Biochemist: The target is a putative pterin-4-alpha-carbinolamine dehydratase: MSLADNKCIPCRGGVPPVPNDRAQALLKELGRGWSLNAQGHLERLFTFPDFAQALAFVNKVGAIAEAEGHHPDLYLAWGKVKVEIWTHKINGLTESDFYLAAKADREFEPFRATAS

The starting minibinder has 72 residues: GPPTLELVRRERVVNRDGQEYWALTYRIRFGDRSYELTAFRRVGDDKPVIRKFAPARPDGEPAIEFVYPRDN

Co-folded model of the target and the binder:
């Protein structure tokens, strides 16, 4: 079962953060340029040939985040989208953060296929 | 010229979990080009979704930082 096949679960303040060893295992399972930034948030830079394709990806990620009720921070510029994911209510990571990251990766596949 | 950002459409939408959002469609212009960005904000939340919008390249192409509503 792929991480992307899991439904994101809303954090209601009672969900404990994933332990560090579990987070590292999930990060290894993602394996597509995701890392933990200095604040411990999931982060990946996606690249594109131009602004239009980067924007199209942003709109697709936004639609997924809306459908799942789990949302990232996004940075959009020419040929670049940076996606940052964490759970604000616990100031840490939940499994849903990793599920959203995997869904973003899946959404990126058509853009990768046309990038060259 | 400098890039511009204009809210052109606001629509109430309901996700699969029954939560209500405003789908906010912004028109982004730079040079002779025009694009649409759709962001979402929970109904009743007054916080802006776009935190930064600024020129990033000499030809006016923007960099945009935005934050979706915090359900997580």
């Amino acid at each position: 079962m792929s991480l992307a096949d899991n439904k994101c679960i809303p954090c209601r303040g009672g969900v404990p953060p994933v332990p560090n060893d579990r987070a590292q295992a999930l990060l290894k399972e993602l394996g597509r340029g995701w890392s933990l930034n200095a604040q411990g948030h999931l982060e990946r830079l996606f690249t594109f040939p131009d602004f239009a394709q980067a924007l199209a990806f942003v709109n697709k990620v936004g639609a997924i985040a809306e459908a799942e009720g789990h949302h990232p921070d996004l940075y959009l510029a020419w040929g670049k989208v940076k996606v940052e994911i964490w759970t604000h209510k616990i100031n840490g990571l939940t499994e849903s953060d990793f599920y959203l990251a995997a869904k973003a990766d899946r959404e990126f596949e058509p853009f990768r296929a046309t990038a060259s | 010229g400098p890039p511009t950002l204009e809210l052109v459409r606001r629509e109430r939408v309901v996700n699969r979990d029954g939560q209500e959002y405003w789908a906010l469609t912004y028109r982004i212009r730079f040079g002779d080009r025009s694009y649409e960005l759709t962001a979402f904000r929970r109904v009743g939340d007054d916080k802006p979704v776009i935190r930064k919008f600024a020129p990033a390249r000499p030809d006016g192409e923007p960099a945009i930082e935005f934050v979706y509503p915090r359900d997580n």

Where do they meet?

Structural biologist: Binder strand 3 lies against the target helix bearing Phe51, Leu55, Asn59 and Glu66. Binder strand 5 pairs with the target strand at Leu74 and Leu76, and the binder's tail reaches the target loops around His71 and His88. Every structure and change in binding here is computed, not measured.

Biochemist: How does the binder fare with p.Tyr21Ser + p.Gly60Gln?

Structural biologist: Predicted affinity rises sharply. On strand 2, Tyr21 rests against target Glu66 and His71, whereas the small Ser21 hydrogen-bonds to Glu66. Binder Arg42 also gains a salt bridge to that glutamate. Loop position 60 has no steady contact before or after, but neither change is tested alone. This mutant becomes the parent, on which further changes are made.

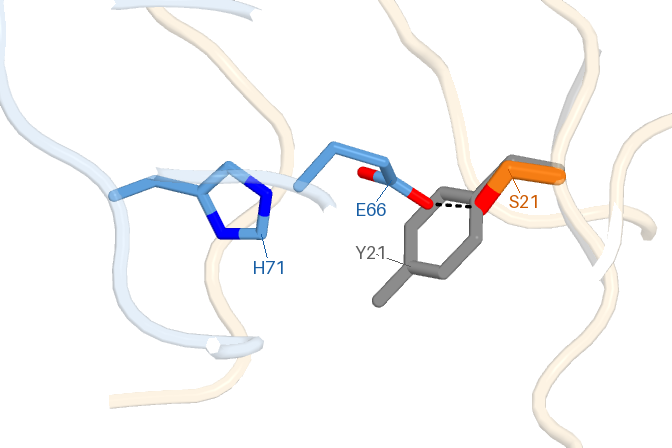
The p.Tyr21Ser change, old side chain gray and new one orange, with target Glu66 and His71 in blue. Each close-up shows one of several predicted models, with close polar atoms joined by dashes; only those that persist from model to model count as bonds in the text.

Biochemist: What about p.Ile64Ala?

Structural biologist: Predicted affinity is essentially unchanged, so the parent stays. This strand 5 residue stops packing against target Leu76 but keeps its backbone hydrogen bond there, suggesting that the side chain adds little.

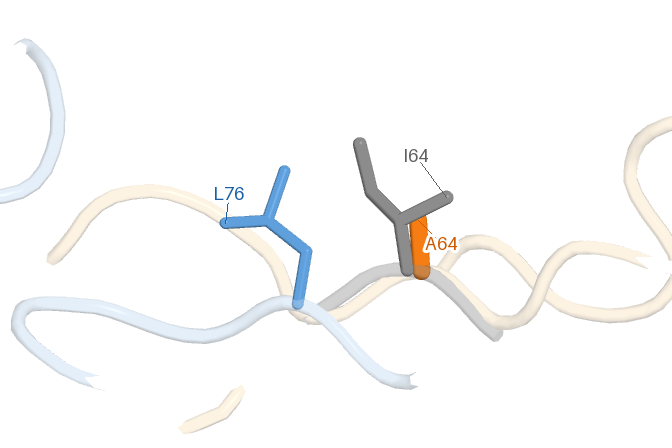
The p.Ile64Ala change beside target Leu76.

Biochemist: And p.Ile64Thr?

Structural biologist: It is level with the parent by the score and is not kept. The more polar threonine likewise gives up packing against target Leu76 while preserving the backbone pairing.

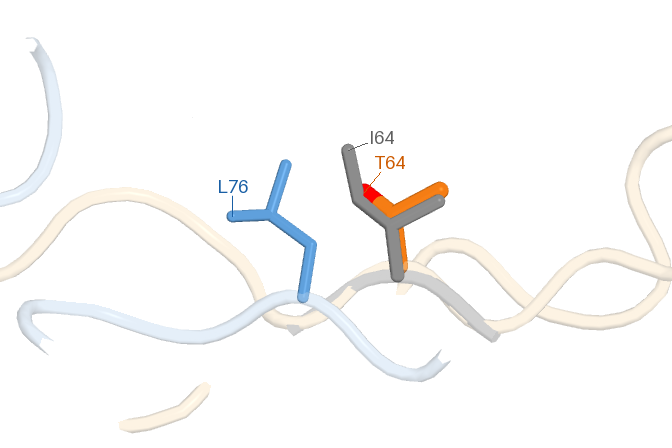
The p.Ile64Thr change beside target Leu76.

Biochemist: What does p.Tyr35Ile do?

Structural biologist: It is predicted to weaken binding greatly. Tyr35, on strand 3, covers target Phe51, Ala52 and Leu55, and with isoleucine the binder cannot be placed reliably. A shorter, branched side chain probably cannot span that hydrophobic patch as the ring does.

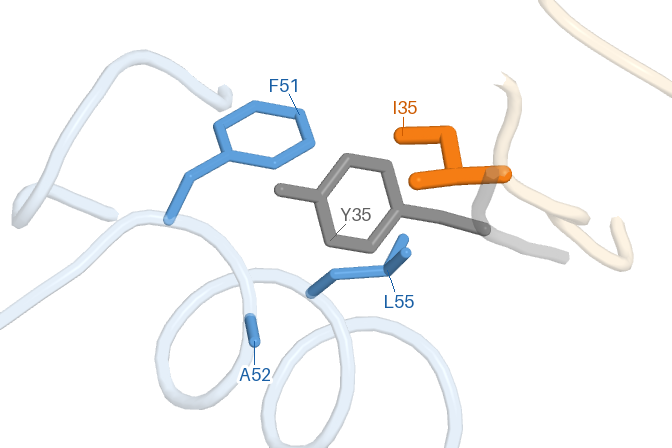
The p.Tyr35Ile change with target Phe51, Ala52 and Leu55.

Biochemist: How about p.Phe40Arg + p.Asn72Tyr?

Structural biologist: This mutant is expected to be a weaker binder. On strand 3, Arg40 forms a salt bridge with target Glu66 but loses phenylalanine's packing against Gly62 and Ala63, while binder Ser21 and Arg42 let go of that glutamate. In the tail, Tyr72 contacts target Cys11, His88 and Lys89, giving up asparagine's hydrogen bonds to the backbone of target His71 and Trp86. Either change could be responsible.

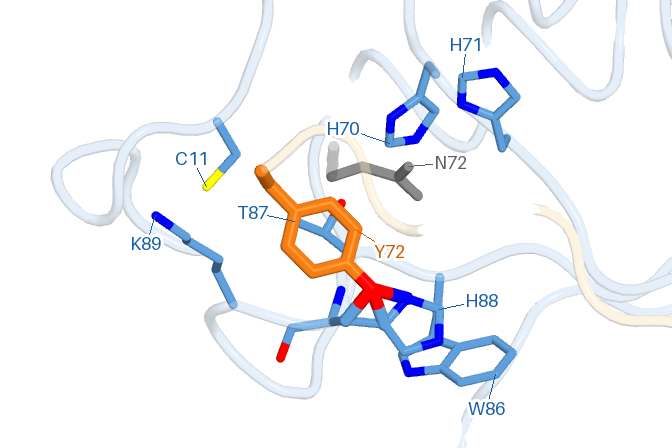
The p.Asn72Tyr change with target Cys11, His71, Trp86, His88 and Lys89.

Biochemist: And p.Ala63Ile + p.Ile64Trp?

Structural biologist: Predicted affinity falls steeply. In the parent, these strand 5 residues touch target Tyr75 and Leu76, respectively; the mutant has no dependable bound structure. Enlarging both may crowd the paired strands, though their effects cannot be separated.

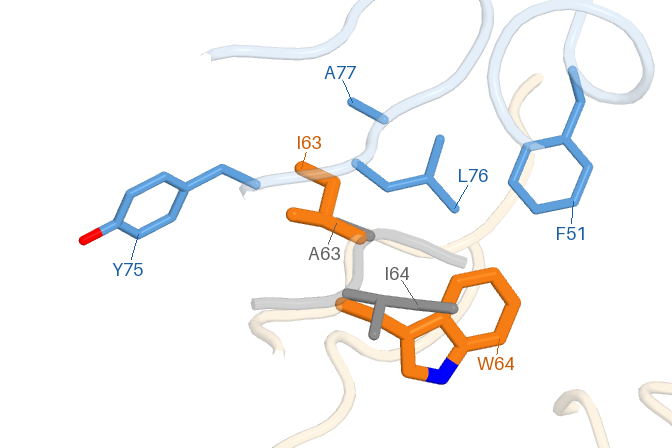
The p.Ala63Ile + p.Ile64Trp changes with target Phe51, Tyr75, Leu76 and Ala77.

Biochemist: What happens with p.Phe40Val?

Structural biologist: It is far inferior by the score. Phe40 lies over target Gly62, Ala63 and Glu66, where the small glycine and alanine leave room for a ring. Valine is probably too short to fill that space, and the binder's placement becomes uncertain.

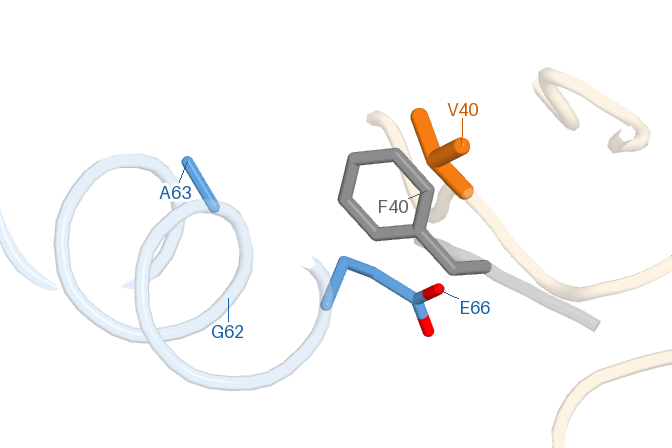
The p.Phe40Val change with target Gly62, Ala63 and Glu66.

Biochemist: What about p.Pro62Thr + p.Ile64Leu?

Structural biologist: A much weaker binder is expected. Loop residue Pro62 sits against target Phe51, whereas threonine only grazes target Leu76, Ala77 and Trp78. Leu64 keeps isoleucine's contacts, but binder Glu61 and Ala63 lose theirs. Losing proline's rigidity may unsettle the loop, although leucine could contribute too.

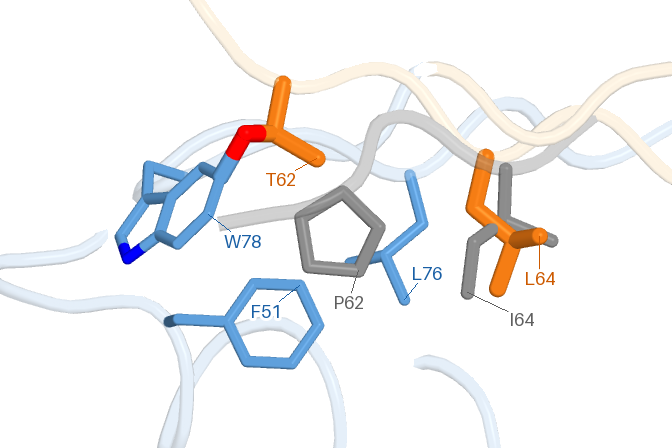
The p.Pro62Thr + p.Ile64Leu changes with target Phe51, Leu76 and Trp78.

Biochemist: And p.Arg16Ala + p.Glu65Pro?

Structural biologist: The pair is predicted to weaken binding severely, and no trustworthy complex emerges. In the parent, loop residue Arg16 touches target Lys7 and forms a salt bridge with target Glu68, while Glu65 on strand 5 just brushes target Leu74 and Tyr75. Alanine removes a charge and proline can distort a strand; this mutant alone cannot distinguish those causes.

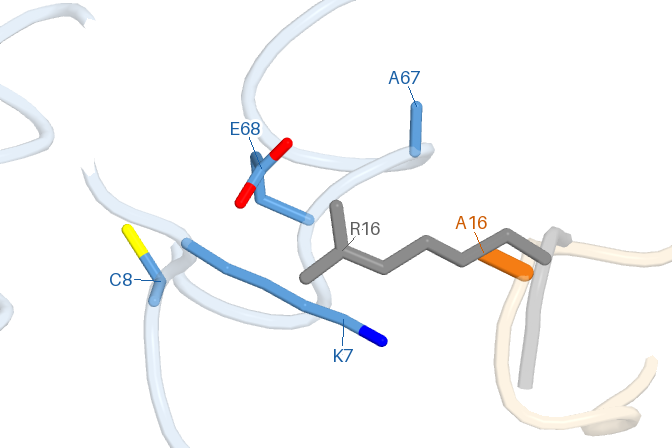
The p.Arg16Ala change with target Lys7, Cys8, Ala67 and Glu68.

Biochemist: How does p.Glu61Ile compare?

Structural biologist: Predicted affinity falls. Glu61, in a binder loop, leans on target Phe51, and isoleucine reaches both Phe51 and Trp78. A hydrophobic side chain would seem to suit those rings, so the contacts do not explain the result.

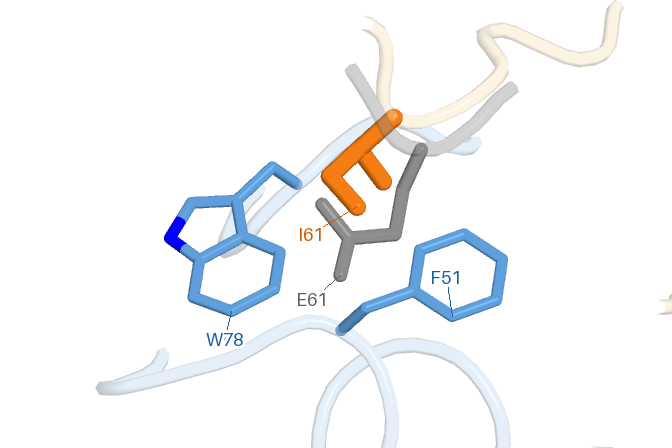
The p.Glu61Ile change with target Phe51 and Trp78.

Biochemist: What about p.Phe66Ile?

Structural biologist: It is predicted to strengthen binding, and this mutant becomes the parent. On strand 5, isoleucine keeps the backbone hydrogen bond and packing with target Leu74 but loses the ring's contact with target Val58. Beta-branched residues favor strands, which might outweigh the lost contact.

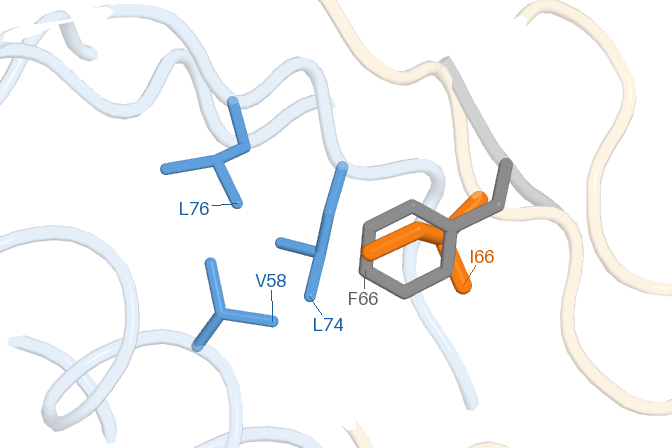
The p.Phe66Ile change with target Val58, Leu74 and Leu76.

Biochemist: And p.Glu61Lys + p.Ile64Val?

Structural biologist: The mutant is inferior to the new parent by the score. Here Glu61 touches target Phe51 and Trp78, while lysine retains only Trp78. Val64 preserves the contacts with target Leu76. Earlier single changes make position 61 the likelier cause, but the charge reversal is not isolated.

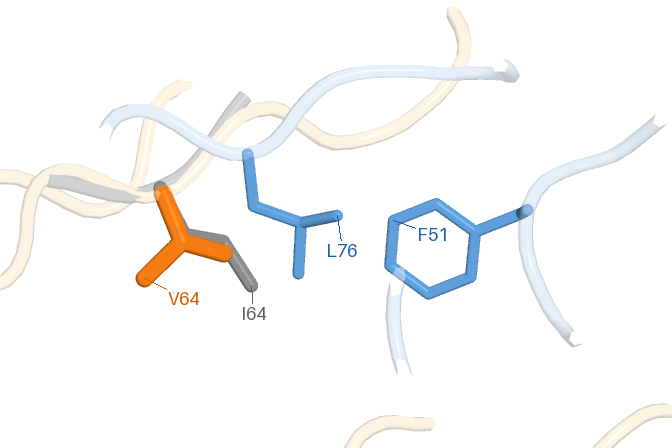
The p.Ile64Val change with target Phe51 and Leu76.

Biochemist: What does p.Arg16Phe do?

Structural biologist: It is predicted to weaken binding. Arginine's salt bridge to target Glu68 and hydrogen bonds to the backbone of Cys8 and Glu68 give way to packing against target Lys7, Pro10 and Ala67 through Gly69. A bulky, nonpolar ring may be poorly suited to this charged edge.

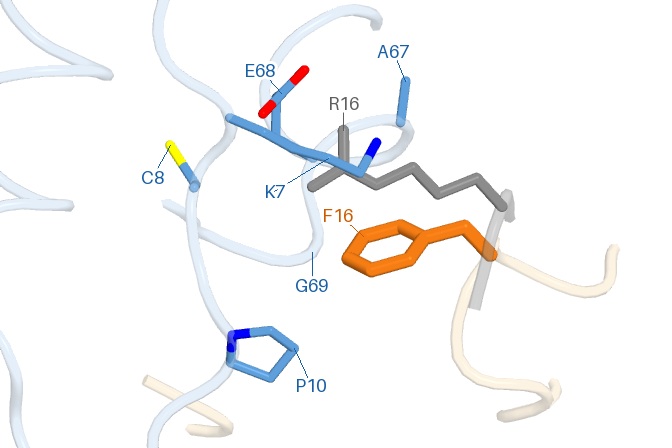
The p.Arg16Phe change with target Lys7, Cys8, Pro10, Ala67, Glu68 and Gly69.

Biochemist: How about p.Arg70Tyr?

Structural biologist: Predicted affinity rises, making this mutant the parent. In the tail, Arg70 forms a salt bridge with target Asp73 and a hydrogen bond with target His88, yet tyrosine holds no steady contact. Elsewhere, binder Arg51 gains a hydrogen bond to target Tyr75, and binder Val67 settles against target Asp73. The benefit may be indirect, though other contacts are lost.

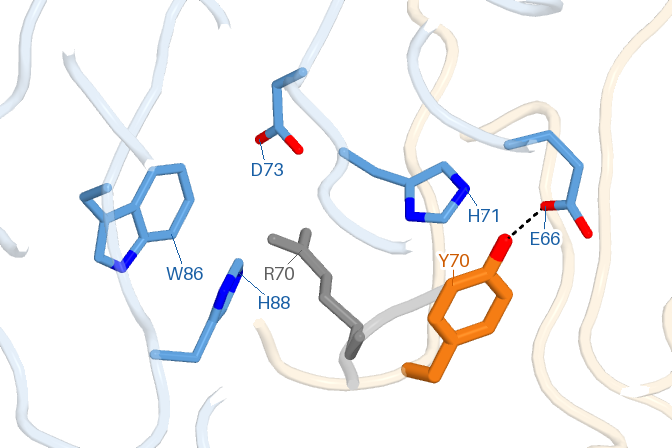
The p.Arg70Tyr change with target Glu66, His71, Asp73, Trp86 and His88.

Biochemist: And p.Glu36Asp + p.Arg51Glu?

Structural biologist: This is expected to be a weaker binder. On strand 3, Asp36 keeps its backbone hydrogen bond to target Asn59. On strand 4, Glu51 loses arginine's salt bridge to target Asp73 and hydrogen bond to Tyr75. Reversing the charge near an aspartate is a plausible cause, but the changes come together.

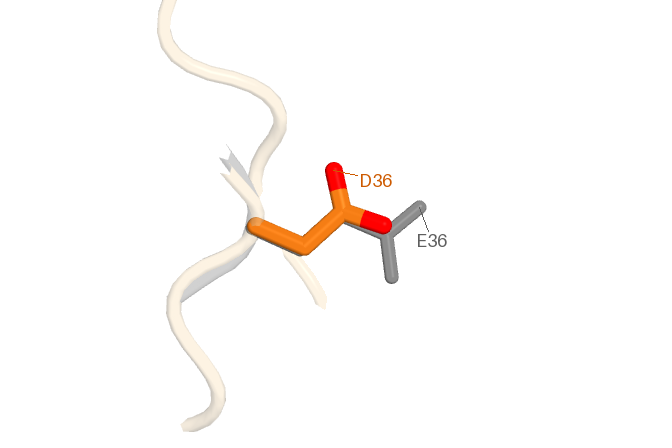
The p.Glu36Asp change, with no target residue near enough to draw.

Biochemist: What happens with p.Gln60Leu?

Structural biologist: By the score, it is inferior. In this parent, loop residue Gln60 rests against target Trp78, and leucine makes no lasting contact. That may leave a hydrophobic side chain exposed where a polar one is more comfortable.

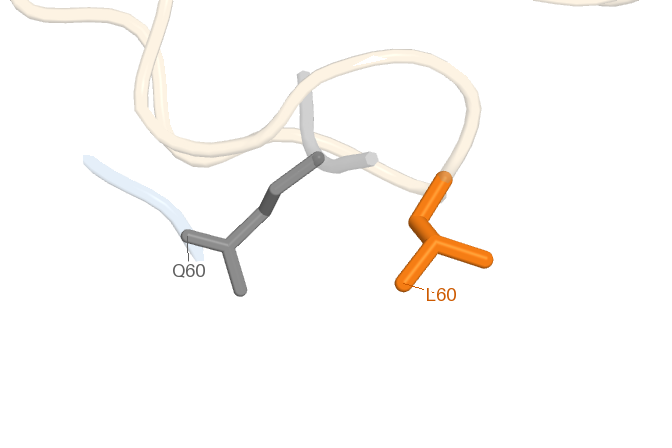
The p.Gln60Leu change, with the old binder overlaid on the new pose and no target residue near enough to draw.

Biochemist: What about p.Ser21Arg?

Structural biologist: Predicted affinity falls. Arginine replaces serine's hydrogen bond to target Glu66 with a salt bridge, but binder Phe40 loses its packing against target Gly62 and Ala63, and binder Arg51 its salt bridge to target Asp73. Considering the original tyrosine too, a large residue here may disturb the surrounding fit.

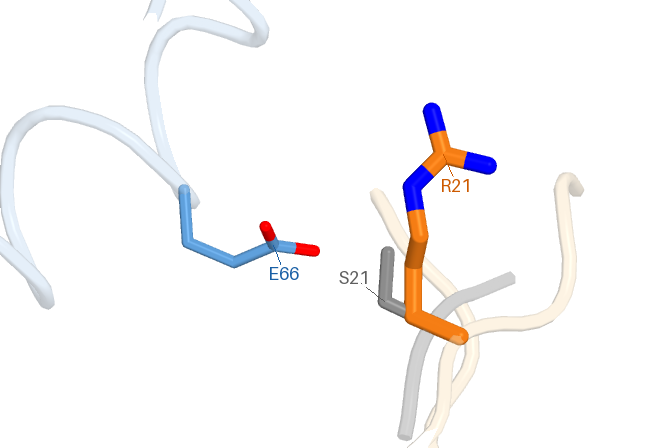
The p.Ser21Arg change beside target Glu66.

Biochemist: And p.Arg16Ala alone?

Structural biologist: Predicted affinity holds about steady, and the parent stays. Alanine loses arginine's contacts with target Lys7, Cys8 and Glu68, so these seem dispensable. That points to the ring itself as the problem in p.Arg16Phe, and to proline in p.Arg16Ala + p.Glu65Pro, although the parents differ.

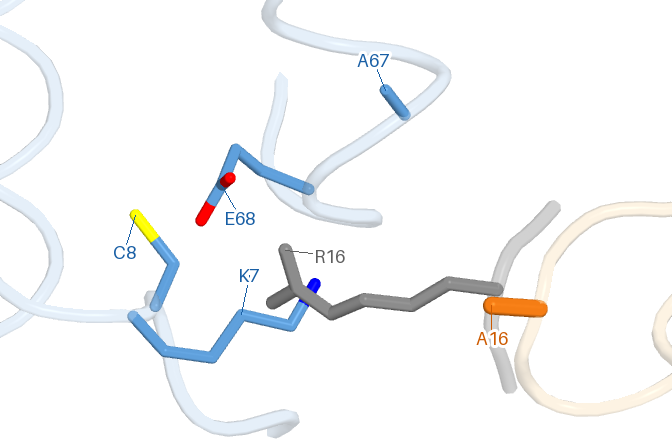
The p.Arg16Ala change with target Lys7, Cys8, Ala67 and Glu68.

Biochemist: Which design ranks highest overall?

Structural biologist: The one carrying p.Tyr21Ser + p.Gly60Gln + p.Phe66Ile + p.Arg70Tyr. Its interface is confidently modelled, and it is expected to be a far stronger binder than the start: GPPTLELVRRERVVNRDGQESWALTYRIRFGDRSYELTAFRRVGDDKPVIRKFAPARPDQEPAIEIVYPYDN

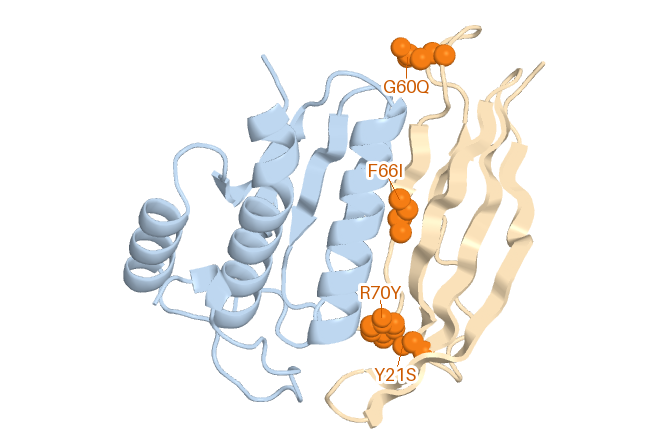
The whole final complex, target pale blue and binder pale orange, with side chains that differ from the start as orange spheres.

Biochemist: What does this target want from a binder?

Structural biologist: The predictions favor aromatic rings along the target helix: binder Tyr35 over target Phe51, Ala52 and Leu55, and binder Phe40 over target Gly62 and Ala63. They also favor a small hydrogen-bonding residue at binder position 21, facing target Glu66, and probably arginine at binder position 51, facing target Asp73.

Along target Leu74 and Leu76, backbone pairing appears more important than bulk: binder position 66 prefers isoleucine to phenylalanine, and 64 tolerates alanine or threonine. In the binder's loops, the predictions favor Gln60, Glu61 and Tyr70.

They argue against replacing the rings at binder positions 35 and 40 with short branched side chains, and against Phe16, Arg21, Leu60 or Ile61. Proline within strand 5, extra bulk at both 63 and 64, and replacing Pro62 or Asn72 also look risky, though that evidence comes from paired changes.